A minibinder for a LysR family transcriptional regulator

The target is a transcriptional regulator of the LysR family.

Target sequence: MFDWEDLRHFSAFSSAGSLSAAAKTLGVDHATVARRIASLEASLQLKLVDRRPRAYALTHEGQRVAELAEQMAMSSFALEHFASAGQQTVEGEVVLSAPPALLGSIIARRLGELYQRYPQLRLKLVGSKSKASLVRREADISIALARPTEPTLVVSLLGHLDYRLYASPGYLASATVRRYIGYDESQARSPQQQWLNLQAGQQPFALHSNDLRIQAQACAGGIGIACLPAFMAQEHGLKEAGSAQQTMSIEIWLAVHEDVRATPRIKAVTDFLQQQVRPLLRL

Starting binder: SLEEIEDEMEDAFSDLKRALRAFRKAMRRLDEDNSDRNRRRARAAADELMREMQRFARELERWAEALEQ

Computed backbone of the complex, before any changes:
Amino acid sequence: MFDWEDLRHFSAFSSAGSLSAAAKTLGVDHATVARRIASLEASLQLKLVDRRPRAYALTHEGQRVAELAEQMAMSSFALEHFASAGQQTVEGEVVLSAPPALLGSIIARRLGELYQRYPQLRLKLVGSKSKASLVRREADISIALARPTEPTLVVSLLGHLDYRLYASPGYLASATVRRYIGYDESQARSPQQQWLNLQAGQQPFALHSNDLRIQAQACAGGIGIACLPAFMAQEHGLKEAGSAQQTMSIEIWLAVHEDVRATPRIKAVTDFLQQQVRPLLRL
Amino acid sequence: SLEEIEDEMEDAFSDLKRALRAFRKAMRRLDEDNSDRNRRRARAAADELMREMQRFARELERWAEALEQ
Repeated sequence: MFDWEDLRHFSAFSSAGSLSAAAKTLGVDHATVARRIASLEASLQLKLVDRRPRAYALTHEGQRVAELAEQMAMSSFALEHFASAGQQTVEGEVVLSAPPALLGSIIARRLGELYQRYPQLRLKLVGSKSKASLVRREADISIALARPTEPTLVVSLLGHLDYRLYASPGYLASATVRRYIGYDESQARSPQQQWLNLQAGQQPFALHSNDLRIQAQACAGGIGIACLPAFMAQEHGLKEAGSAQQTMSIEIWLAVHEDVRATPRIKAVTDFLQQQVRPLLRL
Repeated sequence: SLEEIEDEMEDAFSDLKRALRAFRKAMRRLDEDNSDRNRRRARAAADELMREMQRFARELERWAEALEQ
């Protein structure tokens, strides 16, 4: 009988496309993933990986086993969280993935109320610069700036976040040339940056950064006009630099894998997020 | 024959997918109405999913053994 953990490691390898990516997903080192794949091969008496390319390509049988292993991994994940959902106590680790600005400005400073209510809860907050897969258990809860489309996710609209143009009072009082602060290439296709480019027209950018909080602080330093939500502008004492018509809105979505939504610790955190984030958004 | 063994493995895979869907449905109902009836249904569906996982594991091993021969 093959070991379920060996199959889970192989499934992670197949999905991630490399030993290092799979190791990161599983929270183990390269050698552990390689050893468990070899153990699975020994148990099945099959070669699943062709090691001759030194990049670990799947064999024909390996591709077939990988297709089957995905379903097993999903089933194991669902059962694991069902056992947790039977508990009445709110305890354990919850991994929340969300945009860094929302984590820093809204969520993190309000965690005191959550921990007073649930002292056995442990949060791990992950700023999402890349997609985290709820299906691969990289996060338990995700806040996203676009509706997730994966069919196994339970999604709910938290509301709309309005972005407007802001600058420091000193910049507005003295600047003769309008300069802009925006995202770098990593976010060039985001709705926020595309909208900002249209507002800026031919006018220059003074700064690019991949982090909205850095943009807001530079804006507070008086170097230009930034595209920010109102809560960040208020936090930094910024004033509107555009007309009322220069508003861009983004939907804010909460997502949880369907298999874990009833787990007490997950529900406690999702309820807290709805209570603390939804009032800050336009419905 | 190998063809028969592969058909049995594919049947077990199909049954596993069905068992997972049934389990997810039972959990949605339990979330909507946390009653004793729905708790029993969710547990029964979880037990069935576990049985189908075990069956699928056996069929996968039979398929692998048949390929070696």

All structures and binding outcomes described here are computed predictions, not measurements.

Round 1. F23W enlarges a ring in the binder's first helix that rests on the target's Ala78 and Phe82. Where this replacement is made, predicted affinity slips. No reliable binding geometry emerges, so it is only an inference that tryptophan fits this hydrophobic spot less well. The starting design remains the current lead.

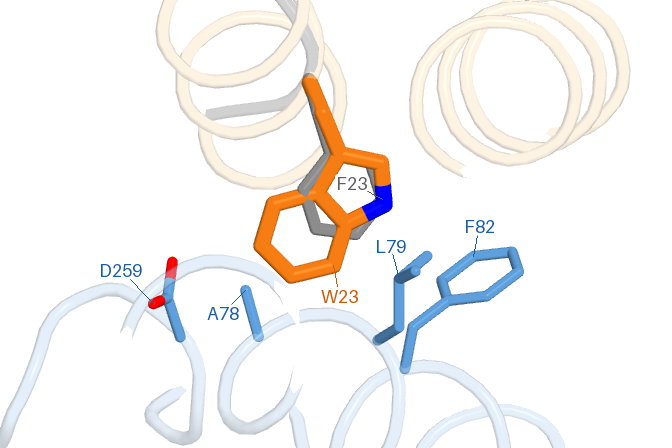
F23W overlaid on the earlier pose, with the old side chain gray, the new one orange, and target residues Ala78, Leu79, Phe82 and Asp259 blue. The close-ups each come from a single predicted structure, whose polar contacts are dashed; the description keeps to bonds found in a majority of the models.

Round 2. W63Y, in the second helix, replaces a tryptophan lying against the target's Arg64 and Val65. With tyrosine, modelled binding weakens sharply. The variant cannot be placed with confidence; perhaps the smaller ring covers too little nonpolar surface.

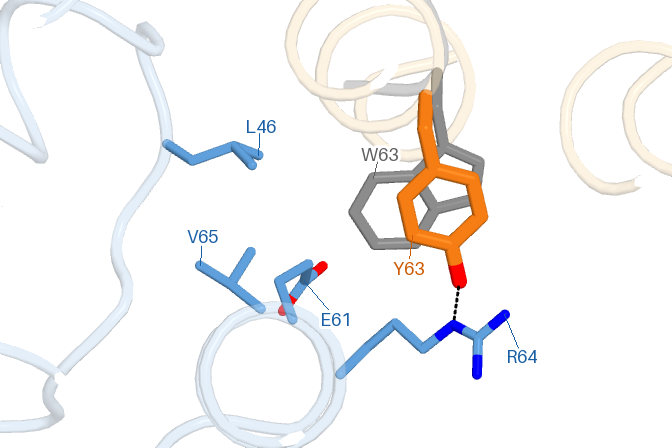
W63Y beside target residues Leu46, Glu61, Arg64 and Val65.

Round 3. R28Q neutralizes a first-helix arginine that pairs with the target's Glu258. Introducing it is expected to lower binding. Gln28 finds no lasting partner, and the binder also loses the salt bridges from its Arg24 to target Glu258 and Asp259, and from its Asp31 to target Arg261. Arg28 may therefore steady a wider charged network.

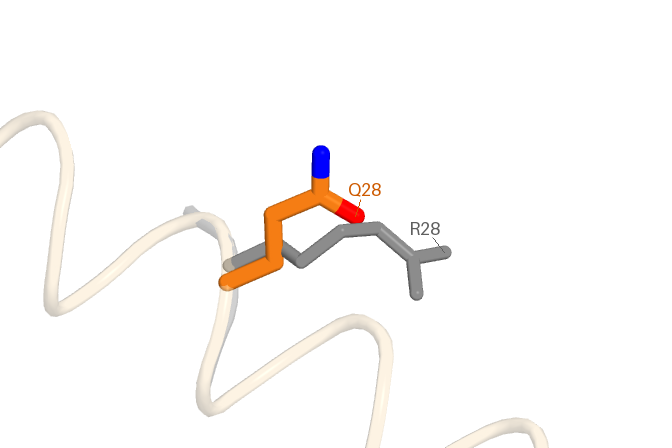
R28Q, with the old binder overlaid on the new pose and no target residue near enough to draw.

Round 4. L30W alters a first-helix leucine that has no consistent contact with the target. With tryptophan installed, the design is predicted to be a superior binder. Trp30 reaches the target's Phe82 and Ala85, probably burying surface that leucine cannot cover. This variant becomes the current lead.

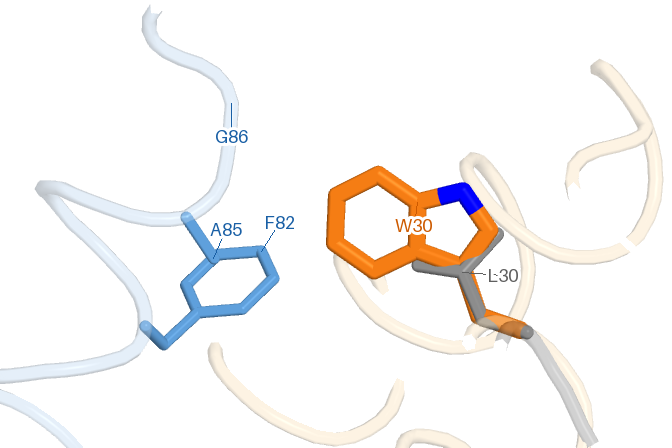
L30W beside target residues Phe82, Ala85 and Gly86.

Round 5. R24M removes a first-helix arginine that leans on the target's Glu258 and forms salt bridges with it and Asp259. The replacement appears strongly detrimental to predicted binding. Met24 only grazes target Ala78, and although binder Ala42 now meets target Phe82, that seems poor compensation for the lost charge pairs.

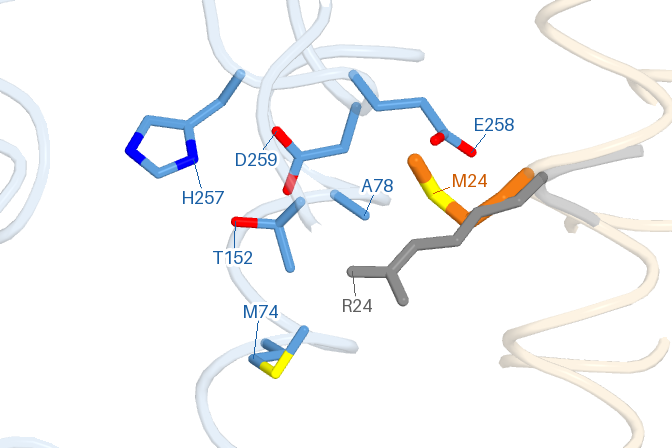
R24M among target residues including Met74, Ala78, Glu258 and Asp259.

Round 6. A64E replaces a second-helix alanine nestled against the target's Leu44 and Leu46. Where this change is made, computed affinity falls steeply. The bound arrangement is uncertain, but a longer, charged side chain would plausibly be costly to bury between leucines.

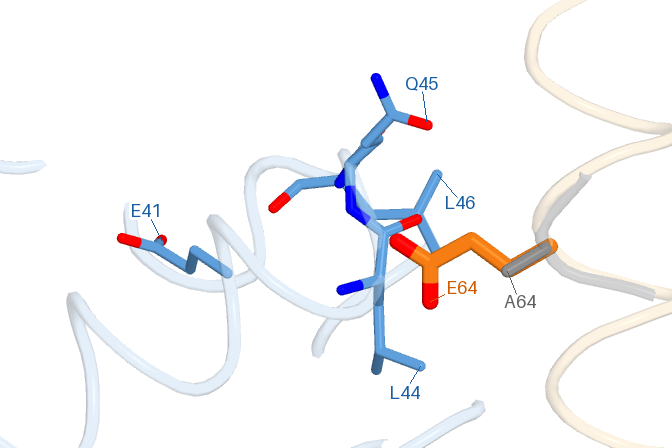
A64E overlaid on the earlier pose, with target residues Glu41, Leu44, Gln45 and Leu46.

Round 7. D31L changes a first-helix aspartate that, in the current lead, forms salt bridges with the target's Arg261 and Lys267. With leucine, predicted binding weakens. Leu31 touches target Ala262 instead. Binder Trp30 and Ala42 gain contacts with target Gly86 and Phe82 respectively, while binder Arg24 stops packing against target Glu258. The new packing apparently repays only part of the lost charge attraction.

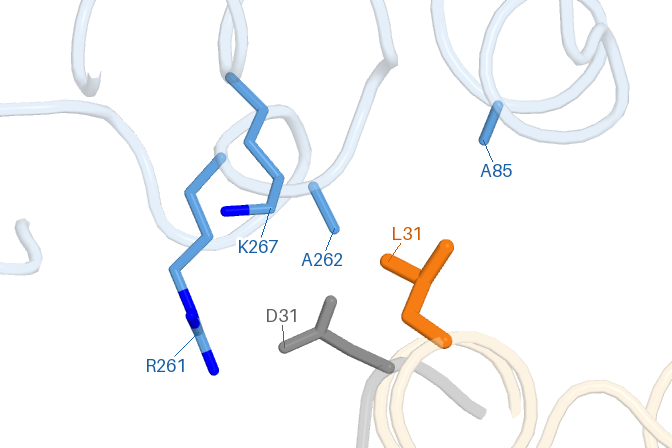
D31L beside target residues Ala85, Arg261, Ala262 and Lys267.

Round 8. D31N swaps the same salt-bridging aspartate for its neutral amide. Introducing it is predicted to lower binding greatly, and no dependable complex is obtained. Asparagine gives up the charge without offering leucine's hydrophobic surface, which may explain why it fares so poorly despite keeping the shape.

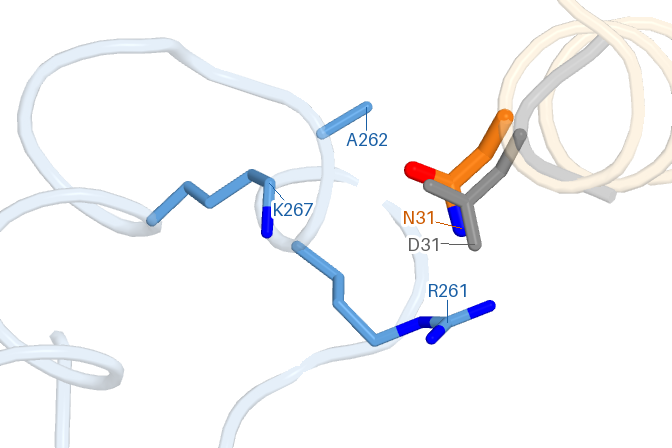
D31N beside target residues Arg261, Ala262 and Lys267.

Round 9. W30H replaces the tryptophan that covers the target's Phe82 and Ala85. With histidine installed, the design is expected to prove a far inferior binder. Its contacts cannot be assigned reliably. Since both leucine and histidine trail tryptophan, the position seems to reward a broad nonpolar surface, which a small polar ring lacks.

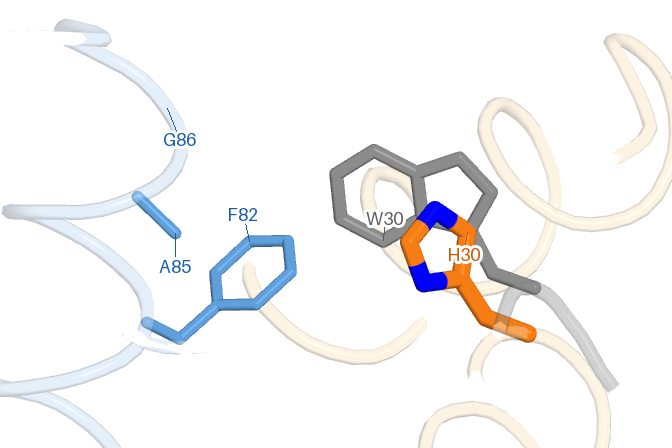
W30H beside target residues Phe82, Ala85 and Gly86.

Round 10. A64V adds nonpolar bulk where alanine meets the target's Leu44 and Leu46. It appears detrimental to modelled binding. Val64 keeps only Leu44, and binder Trp63 loses target Val65, though binder Met53 gains target Leu79. Taken with A64E, this suggests a tight space in which size is costly and added charge more so.

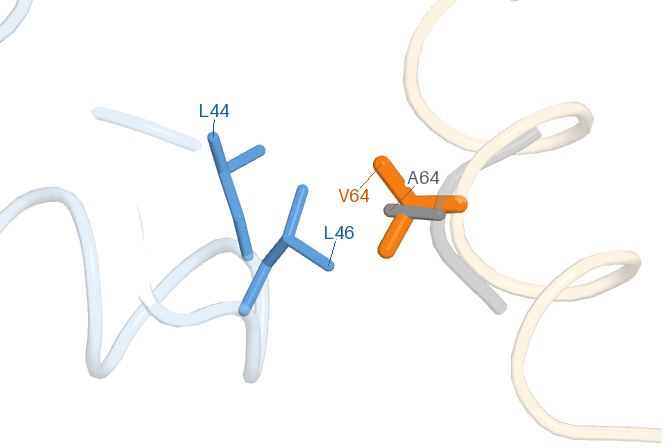
A64V beside target residues Leu44 and Leu46.

Round 11. F23D puts a short acid in place of the ring that contacts the target's Ala78 and Phe82. Where it is made, predicted affinity plunges, leaving no trustworthy structure to inspect. Aspartate presumably removes hydrophobic cover and brings charge to a nonpolar patch. Together with F23W, it implies that both the size and the character of phenylalanine suit this site.

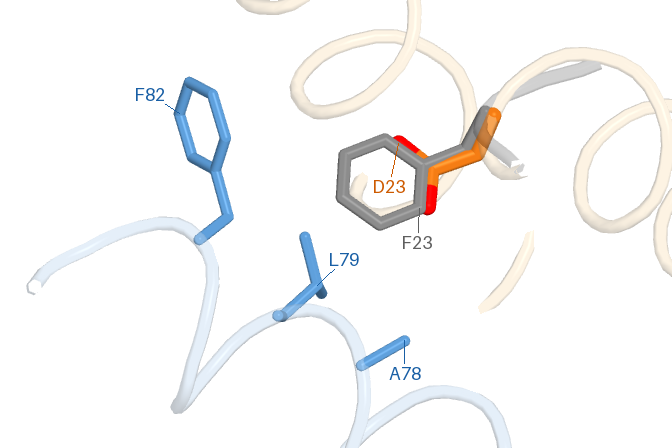
F23D overlaid on the earlier pose, with target residues Ala78, Leu79 and Phe82.

Round 12. M9V/R24A/A46V/E68K alters both helices. In the first, Met9 touches target Leu68 and Arg24 pairs with target Glu258 and Asp259; in the second, Ala46 meets target Phe82 and Glu68 meets target Gln45. With these replacements, computed binding weakens severely and the binder's placement becomes uncertain. Losing Arg24 is a plausible cause, given round 5, but the effects cannot be separated.

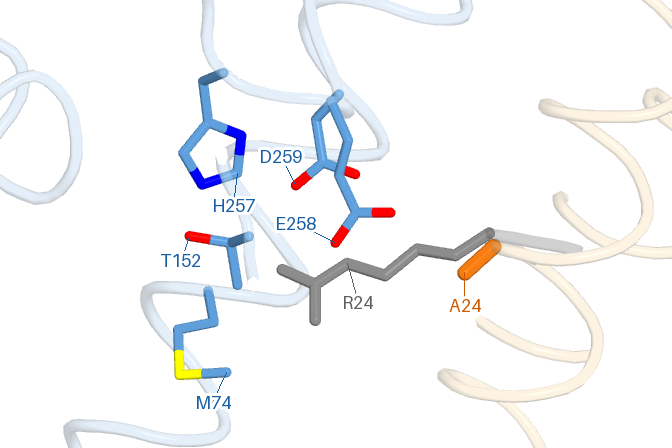
R24A overlaid on the earlier pose, with target residues including His257, Glu258 and Asp259.

Round 13. F13W/R28E/L49M/L60F changes first-helix Phe13, which lies on target Leu68 and Gln71, and Arg28, the partner of target Glu258. It also changes second-helix Leu49, against target Ser75 and Leu79, and Leu60, against target Phe2. Introducing the set is expected to lower binding substantially. No convincing complex results. Glu28 might repel the target's Glu258, but any of the replacements could contribute.

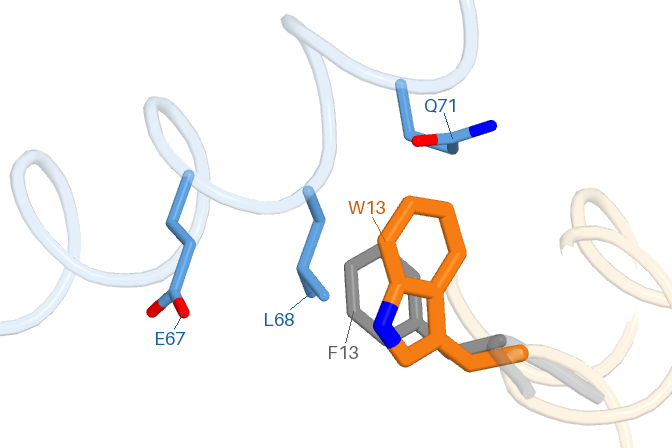
F13W overlaid on the earlier pose, with target residues Glu67, Leu68 and Gln71.

Round 14. M50L replaces a second-helix methionine touching the target's Leu79. With leucine installed, the design is modelled as a superior binder. Leu50 keeps that contact and adds target Trp4, while binder Met53 now also reaches Leu79. The branched, less flexible side chain may fill this hydrophobic patch more snugly. The current lead now carries L30W/M50L.

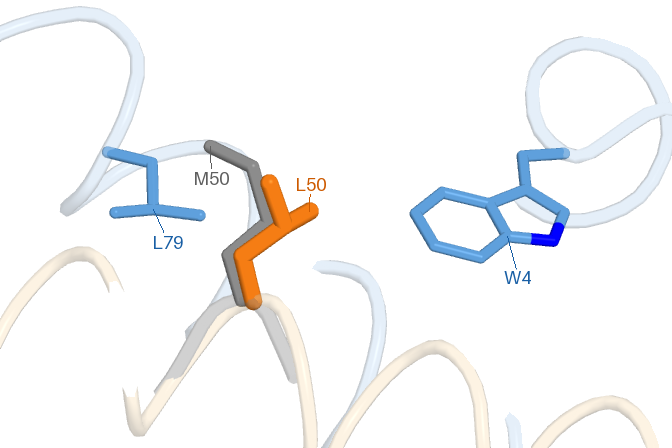
M50L beside target residues Trp4 and Leu79.

Round 15. M53L makes the same exchange one turn along, where methionine spans the target's Trp4, Met72, Ser75, Ser76 and Leu79. It appears detrimental to predicted binding. Leu53 retains all but Leu79, and binder Leu50 loses target Trp4. Methionine's length and flexibility probably suit this wider patch.

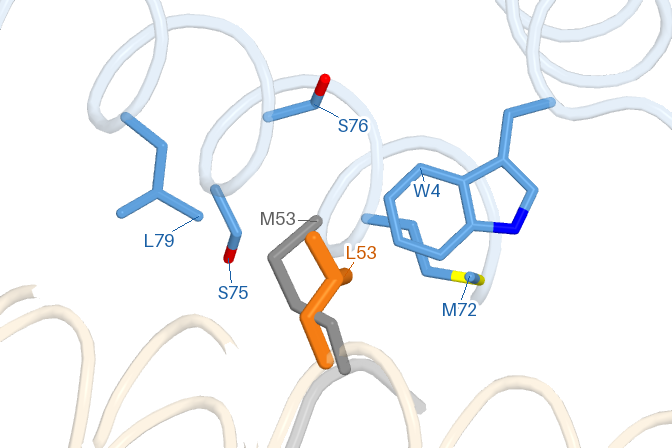
M53L among target residues Trp4, Met72, Ser75, Ser76 and Leu79.

Round 16. M27W enlarges a first-helix residue resting on the target's Phe82. Where it is made, computed affinity drops. Trp27 touches target His81, Phe82, Asp259 and Ala262, and binder Ala42 gains Phe82, but binder Leu16 and Trp30 lose target Met72 and Ala85 respectively. The bulky ring may win its contacts by unsettling better ones elsewhere.

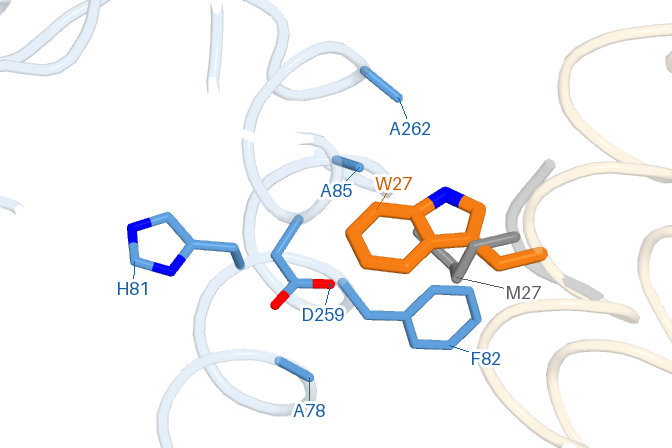
M27W among target residues including His81, Phe82, Asp259 and Ala262.

Round 17. L20Y/R43A/E61D/E68N changes first-helix Leu20, which touches target Met74, along with residues of the second helix. There, Arg43 lies against target Phe82, Glu61 touches target Met1 and hydrogen-bonds to the backbone of Met1 and Phe2, and Glu68 meets target Gln45. With these replacements, predicted binding improves, and the variant becomes the current lead. Tyr20 spreads across target Gln71, Met74 and Ser75, and Asn68 adds hydrogen bonds to the backbone of target Leu44 and Gln45. Ala43 still meets Phe82, while Asp61 keeps the Met1 contact without the hydrogen bonds. Binder Glu6 gains a salt bridge to target Arg64, binder Ala42 meets target Phe82, and binder Arg24 loses its bridge to target Asp259. The broader ring and new polar contacts may outweigh the losses, but no single replacement can be credited.

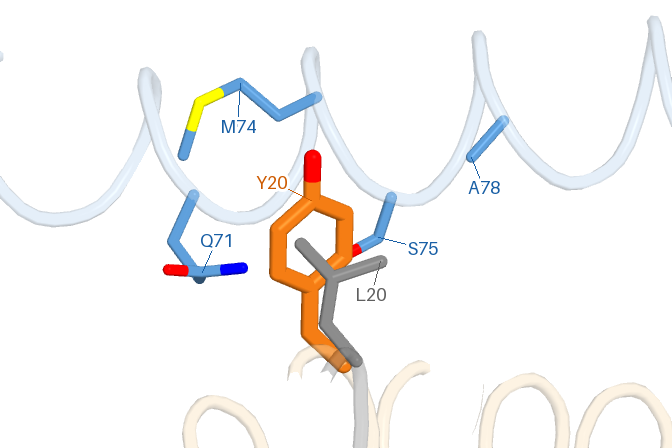
L20Y beside target residues Gln71, Met74, Ser75 and Ala78.

The best design overall carries L20Y/L30W/R43A/M50L/E61D/E68N and is predicted to bind far better than the starting one.

Final binder: SLEEIEDEMEDAFSDLKRAYRAFRKAMRRWDEDNSDRNRRRAAAAADELLREMQRFARELDRWAEALNQ

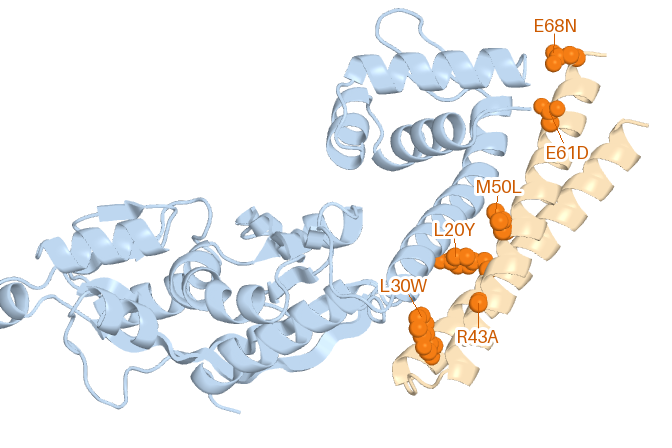
The final complex, with the target pale blue, the binder pale orange, and side chains that differ from the start as orange spheres.

Against this target, the predictions favor a hydrophobic face with closely matched side-chain sizes. Binder Phe23, Met27 and a large Trp30 gather around the target's Phe82; branched Leu50 and flexible Met53 cover the region of its Trp4 and Leu79; and broad Trp63 and small Ala64 fit the patch formed by its Leu44, Leu46, Arg64 and Val65. They also favor complementary charges: arginines at binder positions 24 and 28 facing target Glu258, and aspartate at 31 facing target Arg261. The binder's Tyr20, Ala43, Asp61 and Asn68 are supported only as a group.

The predictions disfavor neutralizing binder positions 24, 28 or 31, placing acids at 23 or 64, shrinking the rings at 30 or 63, and shortening Met53. They also discourage extra bulk at 23, 27 or 64, even when the larger residue touches more of the target.